# A minibinder for an HK97 gp10 family phage protein

Our target is an HK97 gp10 family phage protein from Microbacterium.

Target sequence: MARGAGSISLLIDSPLRDLALAMRAVPTDVKKEIGSQTKKAGKPIWFEETRGRAATRIQQRVLVNSADVSVTARNITFKAGGKGRLSSGTEVPRLARSAEFGMNPGKQIASKSKKGKAYTRSAGNAFGPNRRAGNVAYPAAREAIPRVASLWVQTARRSIHEAIEEVS

Starting binder sequence: EEGMTPKEFGRKQGRLLRKYMKMAERKIAKIKKSQKPDTYKLGKLQAMLEFLTVIYKYNKALQ

Computed backbone of the complex, before any changes:
């Protein structure tokens, strides 16, 4: 499975060691339920936060349309810009860094005319402002992380409560 | 997330976690008092209590 340079993958920090040890004794179906429900509820949150911050068509097509959530027993990962291809044939991961961190509007982008002559054109606002903190995925993650972590807690509590009640 | 602030939601989850931890503790105590304790049920409940404790600490850290 190939991963493109510049893809964005953000981890929700958790007490991985303690969680991993405790999860060894948890029934597999309970672990699967926690992961499945957290992913189901977390994906709309991640999409909502990224969509709300994408100001340009390139940001939408590169970061929002590729946005995904991956959940394992030990971690939750927010993903953006890791998969896909634009209609132009350009691979989404090739644009992820520019779409996230922006480009100076006056920066000249090398281009070629239909007849092969080299020329330059301005980037304009296509990639958003040049911003070290990021424009889309990183600000979105700041808001999404506490929301999805709380949902993880809720899902885990509910699943374990059901398992405890089954013990007669 | 039913109109609750994040702080209110976290406190509600903490109270529910404590409630279910106490439920598991009571079931464990009952099994230990029996004349022939079911060690399989005891192990399951102890594992679930340990996991709830981890979740409880995590929930507090989120606040």
């Amino acid at each position: 499975m190939a991963r493109g340079a510049g893809s964005i993958s953000l981890l929700i920090d958790s007490p991985l060691r303690d969680l991993a040890l405790a999860m060894r004794a948890v029934p597999t179906d309970v672990k699967k339920e926690i992961g499945s429900q957290t992913k189901k509820a977390g994906k709309p949150i991640w999409f909502e936060e990224t969509r709300g911050r994408a100001a340009t068509r390139i940001q939408q097509r590169v970061l929002v349309n590729s946005a995904d959530v991956s959940v394992t027993a030990r971690n939750i990962t927010f993903k953006a810009g890791g998969k896909g291809r634009l209609s132009s044939g350009t691979e989404v991961p090739r644009l992820a860094r520019s779409a996230e961190f922006g480009m100076n509007p006056g920066k000249q982008i090398a281009s070629k005319s239909k007849k092969g002559k080299a020329y330059t054109r301005s980037a304009g606002n296509a990639f958003g402002p040049n911003r070290r903190a990021g424009n889309v995925a990183y600000p979105a993650a700041r808001e999404a992380i506490p929301r999805v972590a709380s949902l993880w807690v809720q899902t885990a509590r509910r699943s374990i409560h059901e398992a405890i009640e089954e013990v007669s | 997330e039913e109109g609750m602030t994040p702080k209110e939601f976290g406190r509600k989850q903490g109270r529910l976690l404590r409630k279910y931890m106490k439920m598991a503790e009571r079931k464990i105590a009952k099994i230990k008092k029996s004349q022939k304790p079911d060690t399989y049920k005891l192990g399951k409940l102890q594992a679930m209590l340990e996991f709830l404790t981890v979740i409880y600490k995590y929930n507090k850290a989120l606040q």

Every structure and binding outcome here is computed rather than measured.

## Candidate 1: F51W

Against the starting binder, our first working design, the F51W variant ties on predicted affinity. Binder F51, on the second helix, sits among target L19, A22, M23, V26, I34 and I160. Tryptophan keeps most of these but loses A22 and I34, while binder I55 loses target V153. This hydrophobic patch seems to accept either aromatic side chain. We keep F51.

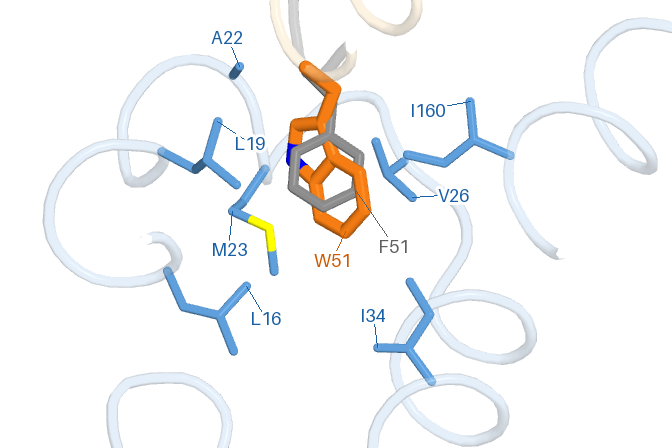
F51W beside target L19, M23, V26 and I160, with the old side chain gray, the new one orange and target residues blue. Here and below, any dashes link polar atoms that lie close in one sampled model; the text goes by what most predictions agree on, which may be fewer bonds.

## Candidate 2: K41T and L52V

For the K41T and L52V variant, predicted affinity falls relative to the working design. Binder K41 lies against target V167 and hydrogen-bonds to the backbone of S168, while binder L52 meets target I160. Both replacements shorten the side chain, but the variant cannot be placed reliably, so we cannot tell which matters.

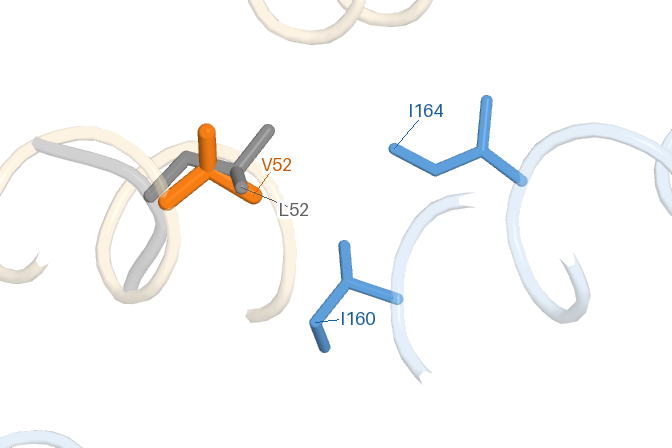
L52V with target I160 and I164.

## Candidate 3: I55P

Relative to the working design, I55P is predicted to make a poorer binder. Binder I55 rests on target W152, V153 and A156; where the proline variant sits is uncertain. Proline lacks the backbone NH that a helix uses for hydrogen bonding, so it probably distorts the second helix.

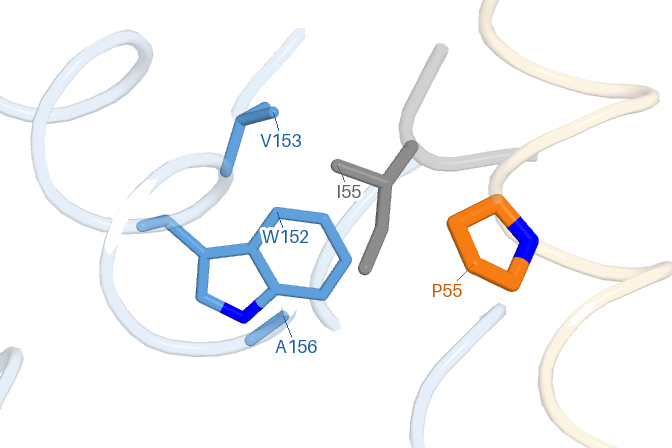
I55P with target W152, V153 and A156.

## Candidate 4: L16F and K27I

Carrying L16F and K27I, the binder is expected to attach less firmly. We are now on its first helix, where L16 touches target R157 and K27 hydrogen-bonds to the backbone of target I164 and V167. An isoleucine side chain cannot make those bonds. That is a plausible cost, but we have no dependable structure, and L16F may contribute.

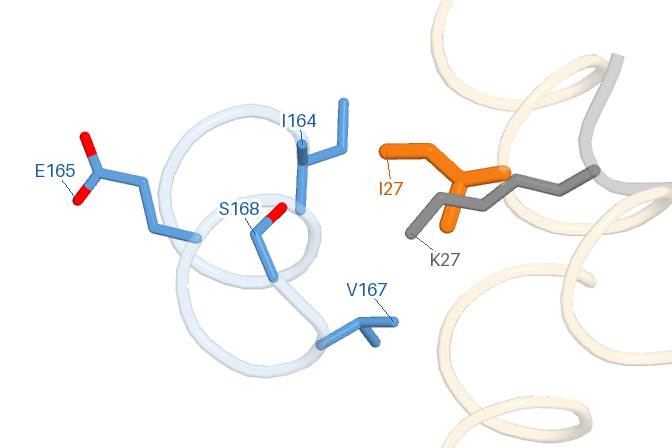
K27I with target I164, E165, V167 and S168.

## Candidate 5: L17W and I55L

Introduced into the working design, L17W and I55L produce a large gain in predicted binding. At binder position 17, tryptophan leans on target R157 just as leucine does. At 55, leucine keeps target V153 and A156, gives up W152, and reaches L19 and R157.

The first helix changes its contacts too. Binder M23 gains target E165, binder A24 gains I164, and binder K27 bonds to the backbone of E165. Meanwhile binder F9 loses target S150 and Q154, and binder Q13 loses Q154. Leucine may fit better between the target's helices, though the replacements arrive together. Both enter the working design.

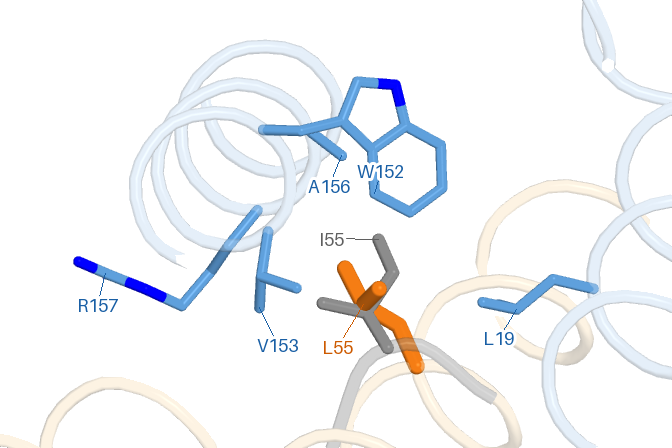
I55L with target L19, W152, V153, A156 and R157.

## Candidate 6: Y20Q, K44E and L52K

Against the new working design, the Y20Q, K44E and L52K variant loses heavily on predicted affinity. Before the change, binder Y20 touches target H161 and E165, binder K44 touches P27, and binder L52 touches I160 and H161. Afterward, no trustworthy arrangement emerges. Burying a charge beside target I160 could be costly, but we cannot separate that from the other replacements.

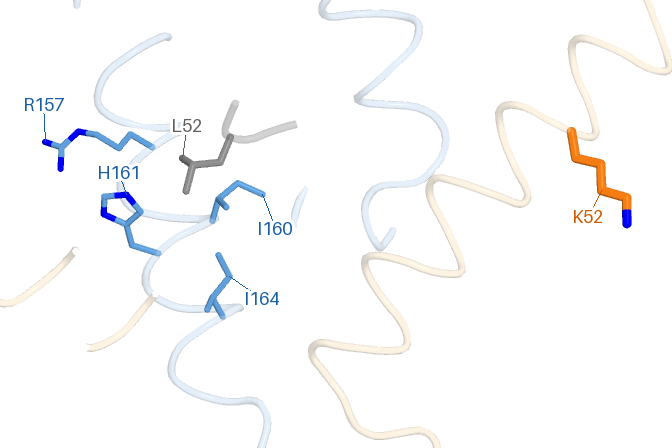
L52K laid onto the earlier design's pose, with target R157, I160, H161 and I164.

## Candidate 7: A24E, A47R and L52R

For the A24E, A47R and L52R variant, computed affinity falls sharply. Binder A24 faces target I164, and binder A47 faces target A25. These alanines and L52 all become larger and charged, and the binder's placement becomes uncertain. Notice that every candidate altering L52 so far does worse. That suggests leucine suits the site, although it never changes alone.

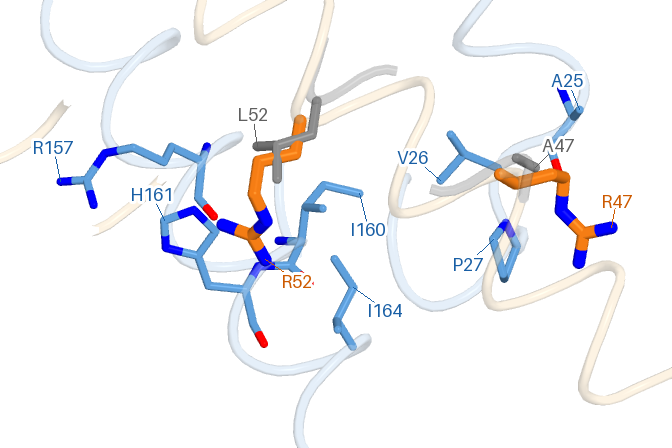
L52R and A47R laid onto the earlier design's pose, with target A25, P27, I160 and H161.

## Candidate 8: W17A

Relative to the working design, W17A makes a better binder in the prediction, and we carry it forward. Binder W17 contacts target R157, whereas alanine has no lasting contact. Binder L55 also loses target V153 and A156, and binder N59 loses V153. These losses do not explain the improvement. Still, the tryptophan is dispensable, which hints that I55L drives the gain in candidate 5.

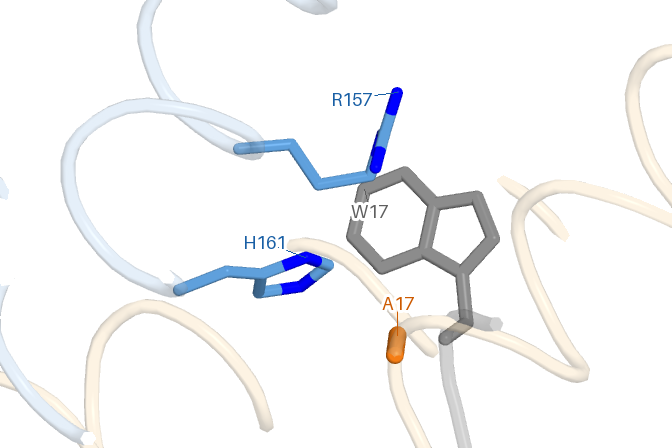
W17A with target R157 and H161.

## Candidate 9: Y20S, K41T and A47G

Carrying Y20S, K41T and A47G, the binder is predicted to attach more firmly. Binder Y20 lies against target H161 and hydrogen-bonds to E165; the smaller serine bonds to R157 and H161 instead. Binder T41 keeps target V167 without the lysine's bond to S168, and binder G47 only grazes target A25.

Elsewhere, binder M23 gains target H161 and binder E50 gains A25, while binder Q13 loses its bond to R157 and binder Y58 leaves P15. The serine's bonds are an appealing explanation, but no candidate isolates them. All three replacements join the working design.

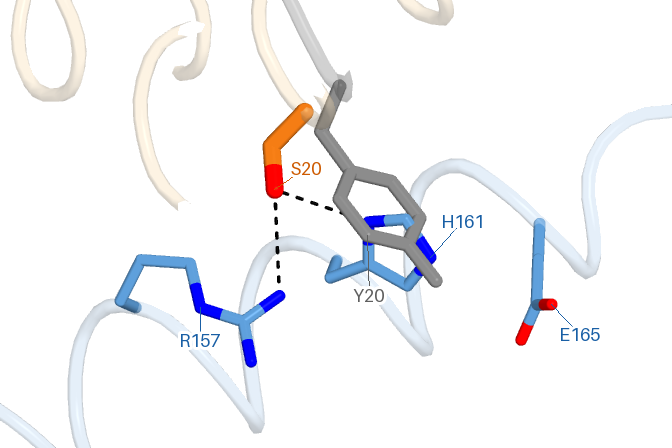
Y20S with target R157, H161 and E165.

## Candidate 10: Q35K

Introduced into the working design, Q35K produces no net change in modelled binding. Position 35 lies in a binder loop, and neither side chain stays in touch with the target, which probably explains the tie. We keep Q35.

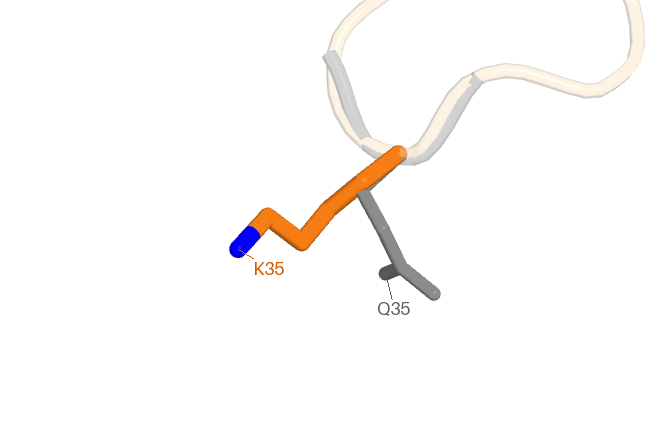
Q35K, with no target residue near enough to draw.

## Candidate 11: F9Y, L16P and G47L

Against the working design, the F9Y, L16P and G47L variant loses on predicted affinity. Binder Y9 keeps the phenylalanine's contacts with target S150, V153 and Q154, adding hydrogen bonds to the backbone of S150 and Q154. Binder L47 settles against target A25, and binder P16 still touches R157. However, binder S20 loses its bond to target R157, and binder E50 leaves A25. Proline may strain the first helix enough to outweigh the added contacts.

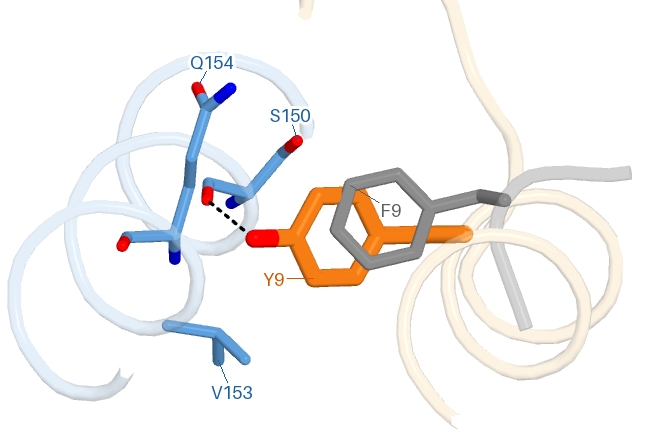
F9Y with target S150, V153 and Q154.

## Candidate 12: M23L, Y40E and E50A

For the M23L, Y40E and E50A variant, predicted affinity stays level. At binder position 23, leucine retains target I164 and E165 but drops H161. Binder A50 gives up target A25, position 40 has no stable contact either way, and binder K27 gains target I164. These look like minor exchanges, and the working design stands.

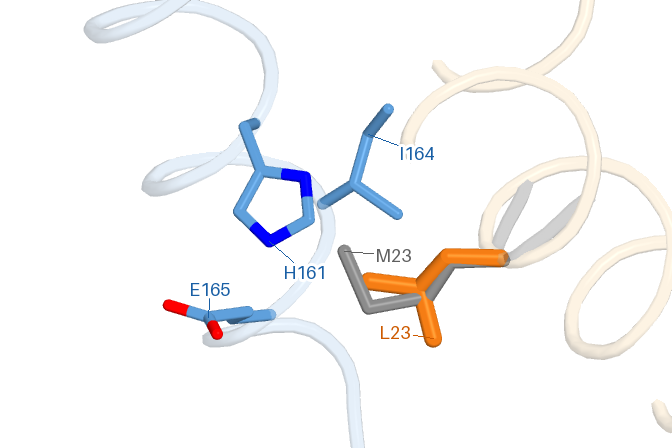
Binder M23L with target H161, I164 and E165.

## Candidate 13: Q13L, F51I and Y58R

Relative to the working design, Q13L, F51I and Y58R are predicted to make a far poorer binder. Binder position 13 moves from target Q154 to V153 and R157, and binder I51 holds most of its patch but misses A156. At binder position 58, arginine trades the tyrosine's packing against target L16 and L19 for a salt bridge to D18 and a bond to the backbone of P15. Binder F9 also loses target S150 and V153, and binder V54 loses D18. The new polar contacts apparently cannot repay the lost packing.

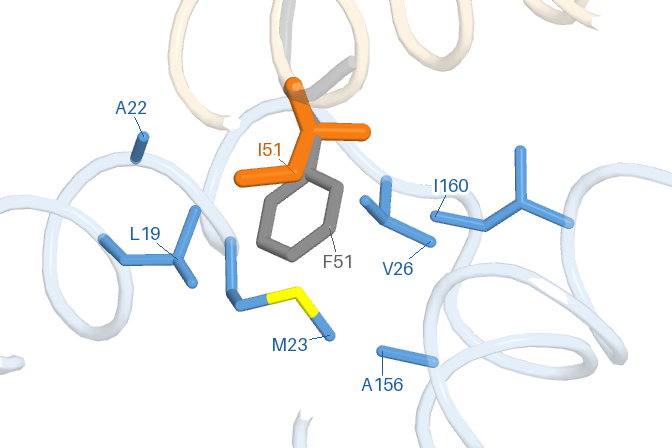
F51I with target L19, A22, M23, V26, A156 and I160.

## Candidate 14: L16K and V54L

Carrying L16K and V54L, the binder is expected to attach about as firmly as the working design. Binder K16 still touches target R157, now bringing like charges together. Binder L54 merely brushes target D18, L19 and A22, where valine packs closely. Both look unfavorable, so the contacts leave this tie unexplained. Neither is kept.

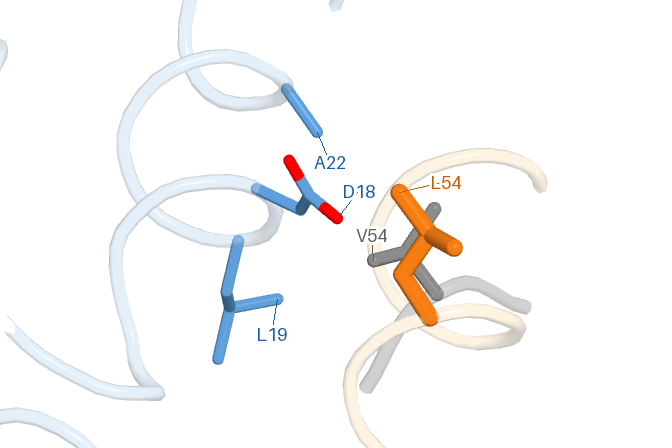
V54L with target D18, L19 and A22.

## Candidate 15: M23L and T41K

Introduced into the working design, M23L and T41K leave predicted binding essentially unchanged. Binder L23 again drops target H161, while binder K41 keeps V167 and restores hydrogen bonding to S168. Unless the effects cancel, that bonding seems to be worth little. We keep neither replacement.

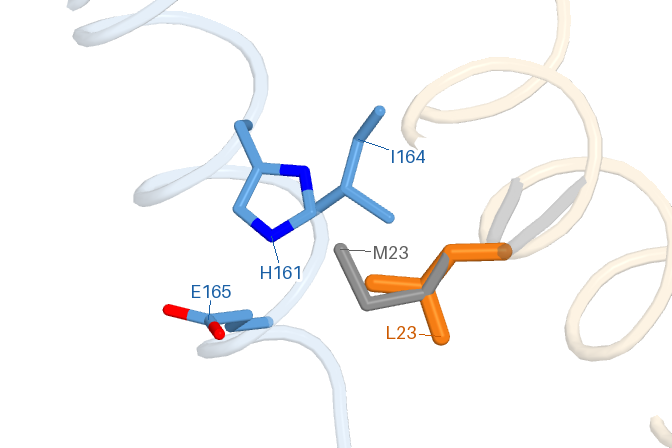
Binder M23L beside target H161, I164 and E165.

## Candidate 16: K27R, K44Y and F51R

Against the working design, the K27R, K44Y and F51R variant loses on computed affinity. Binder R27 keeps the backbone bond to target I164 but not those to E165 and V167. Binder Y44 keeps target P27 and adds V167. Binder R51 bonds to the backbone of target A22 but abandons L19, A156 and I160. A charge probably suits that hydrophobic patch poorly, though the bonds lost at position 27 may matter too.

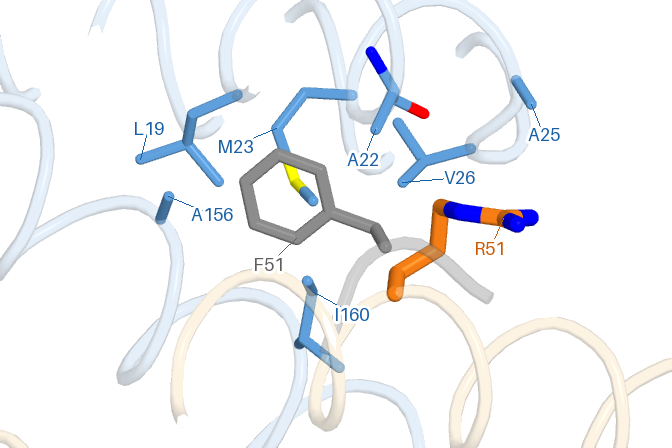
F51R with target L19, A22, M23, A25, V26, A156 and I160.

## Candidate 17: M23Y and N59F

For the M23Y and N59F variant, modelled affinity holds level. Binder Y23 meets target H161, I164 and E165, as methionine does. Binder F59 turns a glancing touch on target V153 into packing, while binder A17 gains R157 and binder L55 gains V153. Extra contact brings no evident advantage, so the working design stays.

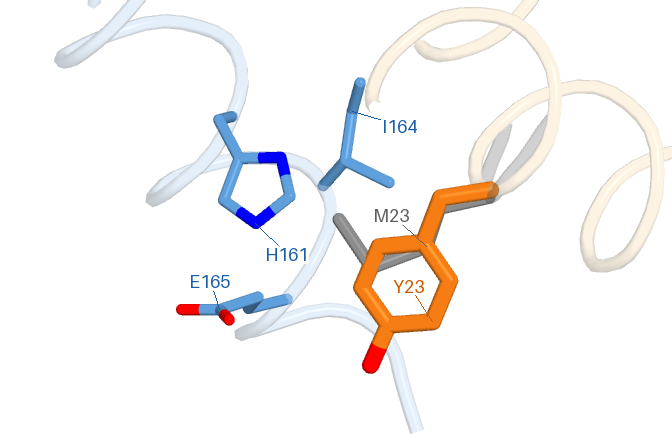
Binder M23Y with target H161, I164 and E165.

## Candidate 18: E50V

Relative to the working design, E50V is predicted to make an equivalent binder. Glutamate and valine both rest against target A25, suggesting that this contact does not depend on charge. We keep E50.

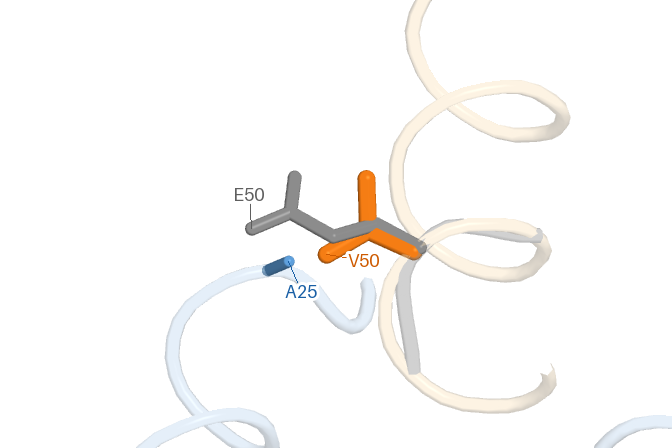
E50V with target A25.

## L17A, Y20S, K41T, A47G and I55L together

The best design overall is candidate 9. Its interface is modelled with confidence, and it is predicted to bind far better than the start.

Final sequence: EEGMTPKEFGRKQGRLARKSMKMAERKIAKIKKSQKPDTYTLGKLQGMLEFLTVLYKYNKALQ

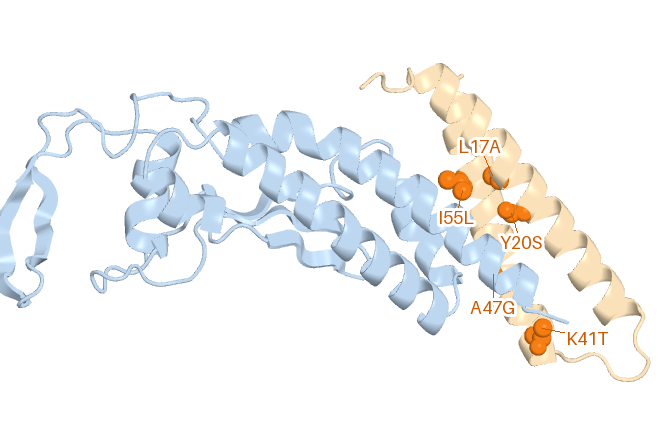
The final complex, with the target pale blue, the binder pale orange and side chains that differ from the start as orange spheres.

So what does this target want? On the binder's second helix, the predictions favor a hydrophobic face: M48 and L52 against target I160, an aromatic at 51 among target L19, M23 and V26, and V54, L55 and Y58 around target L19.

On the first helix, they favor alanine over tryptophan at 17. The best design also sets F9 against target V153, S20 within bonding reach of target R157 and H161, and K27 by the backbone where the target's last helix ends. Most of these preferences come from grouped replacements or from contacts alone, so hold them loosely.

Binder positions 23, 35, 40, 41, 50 and 59 appear tolerant of the changes tried. The predictions argue against proline in either helix, against disturbing K27 or shortening L52, and against charged side chains at 51, 52 and 58.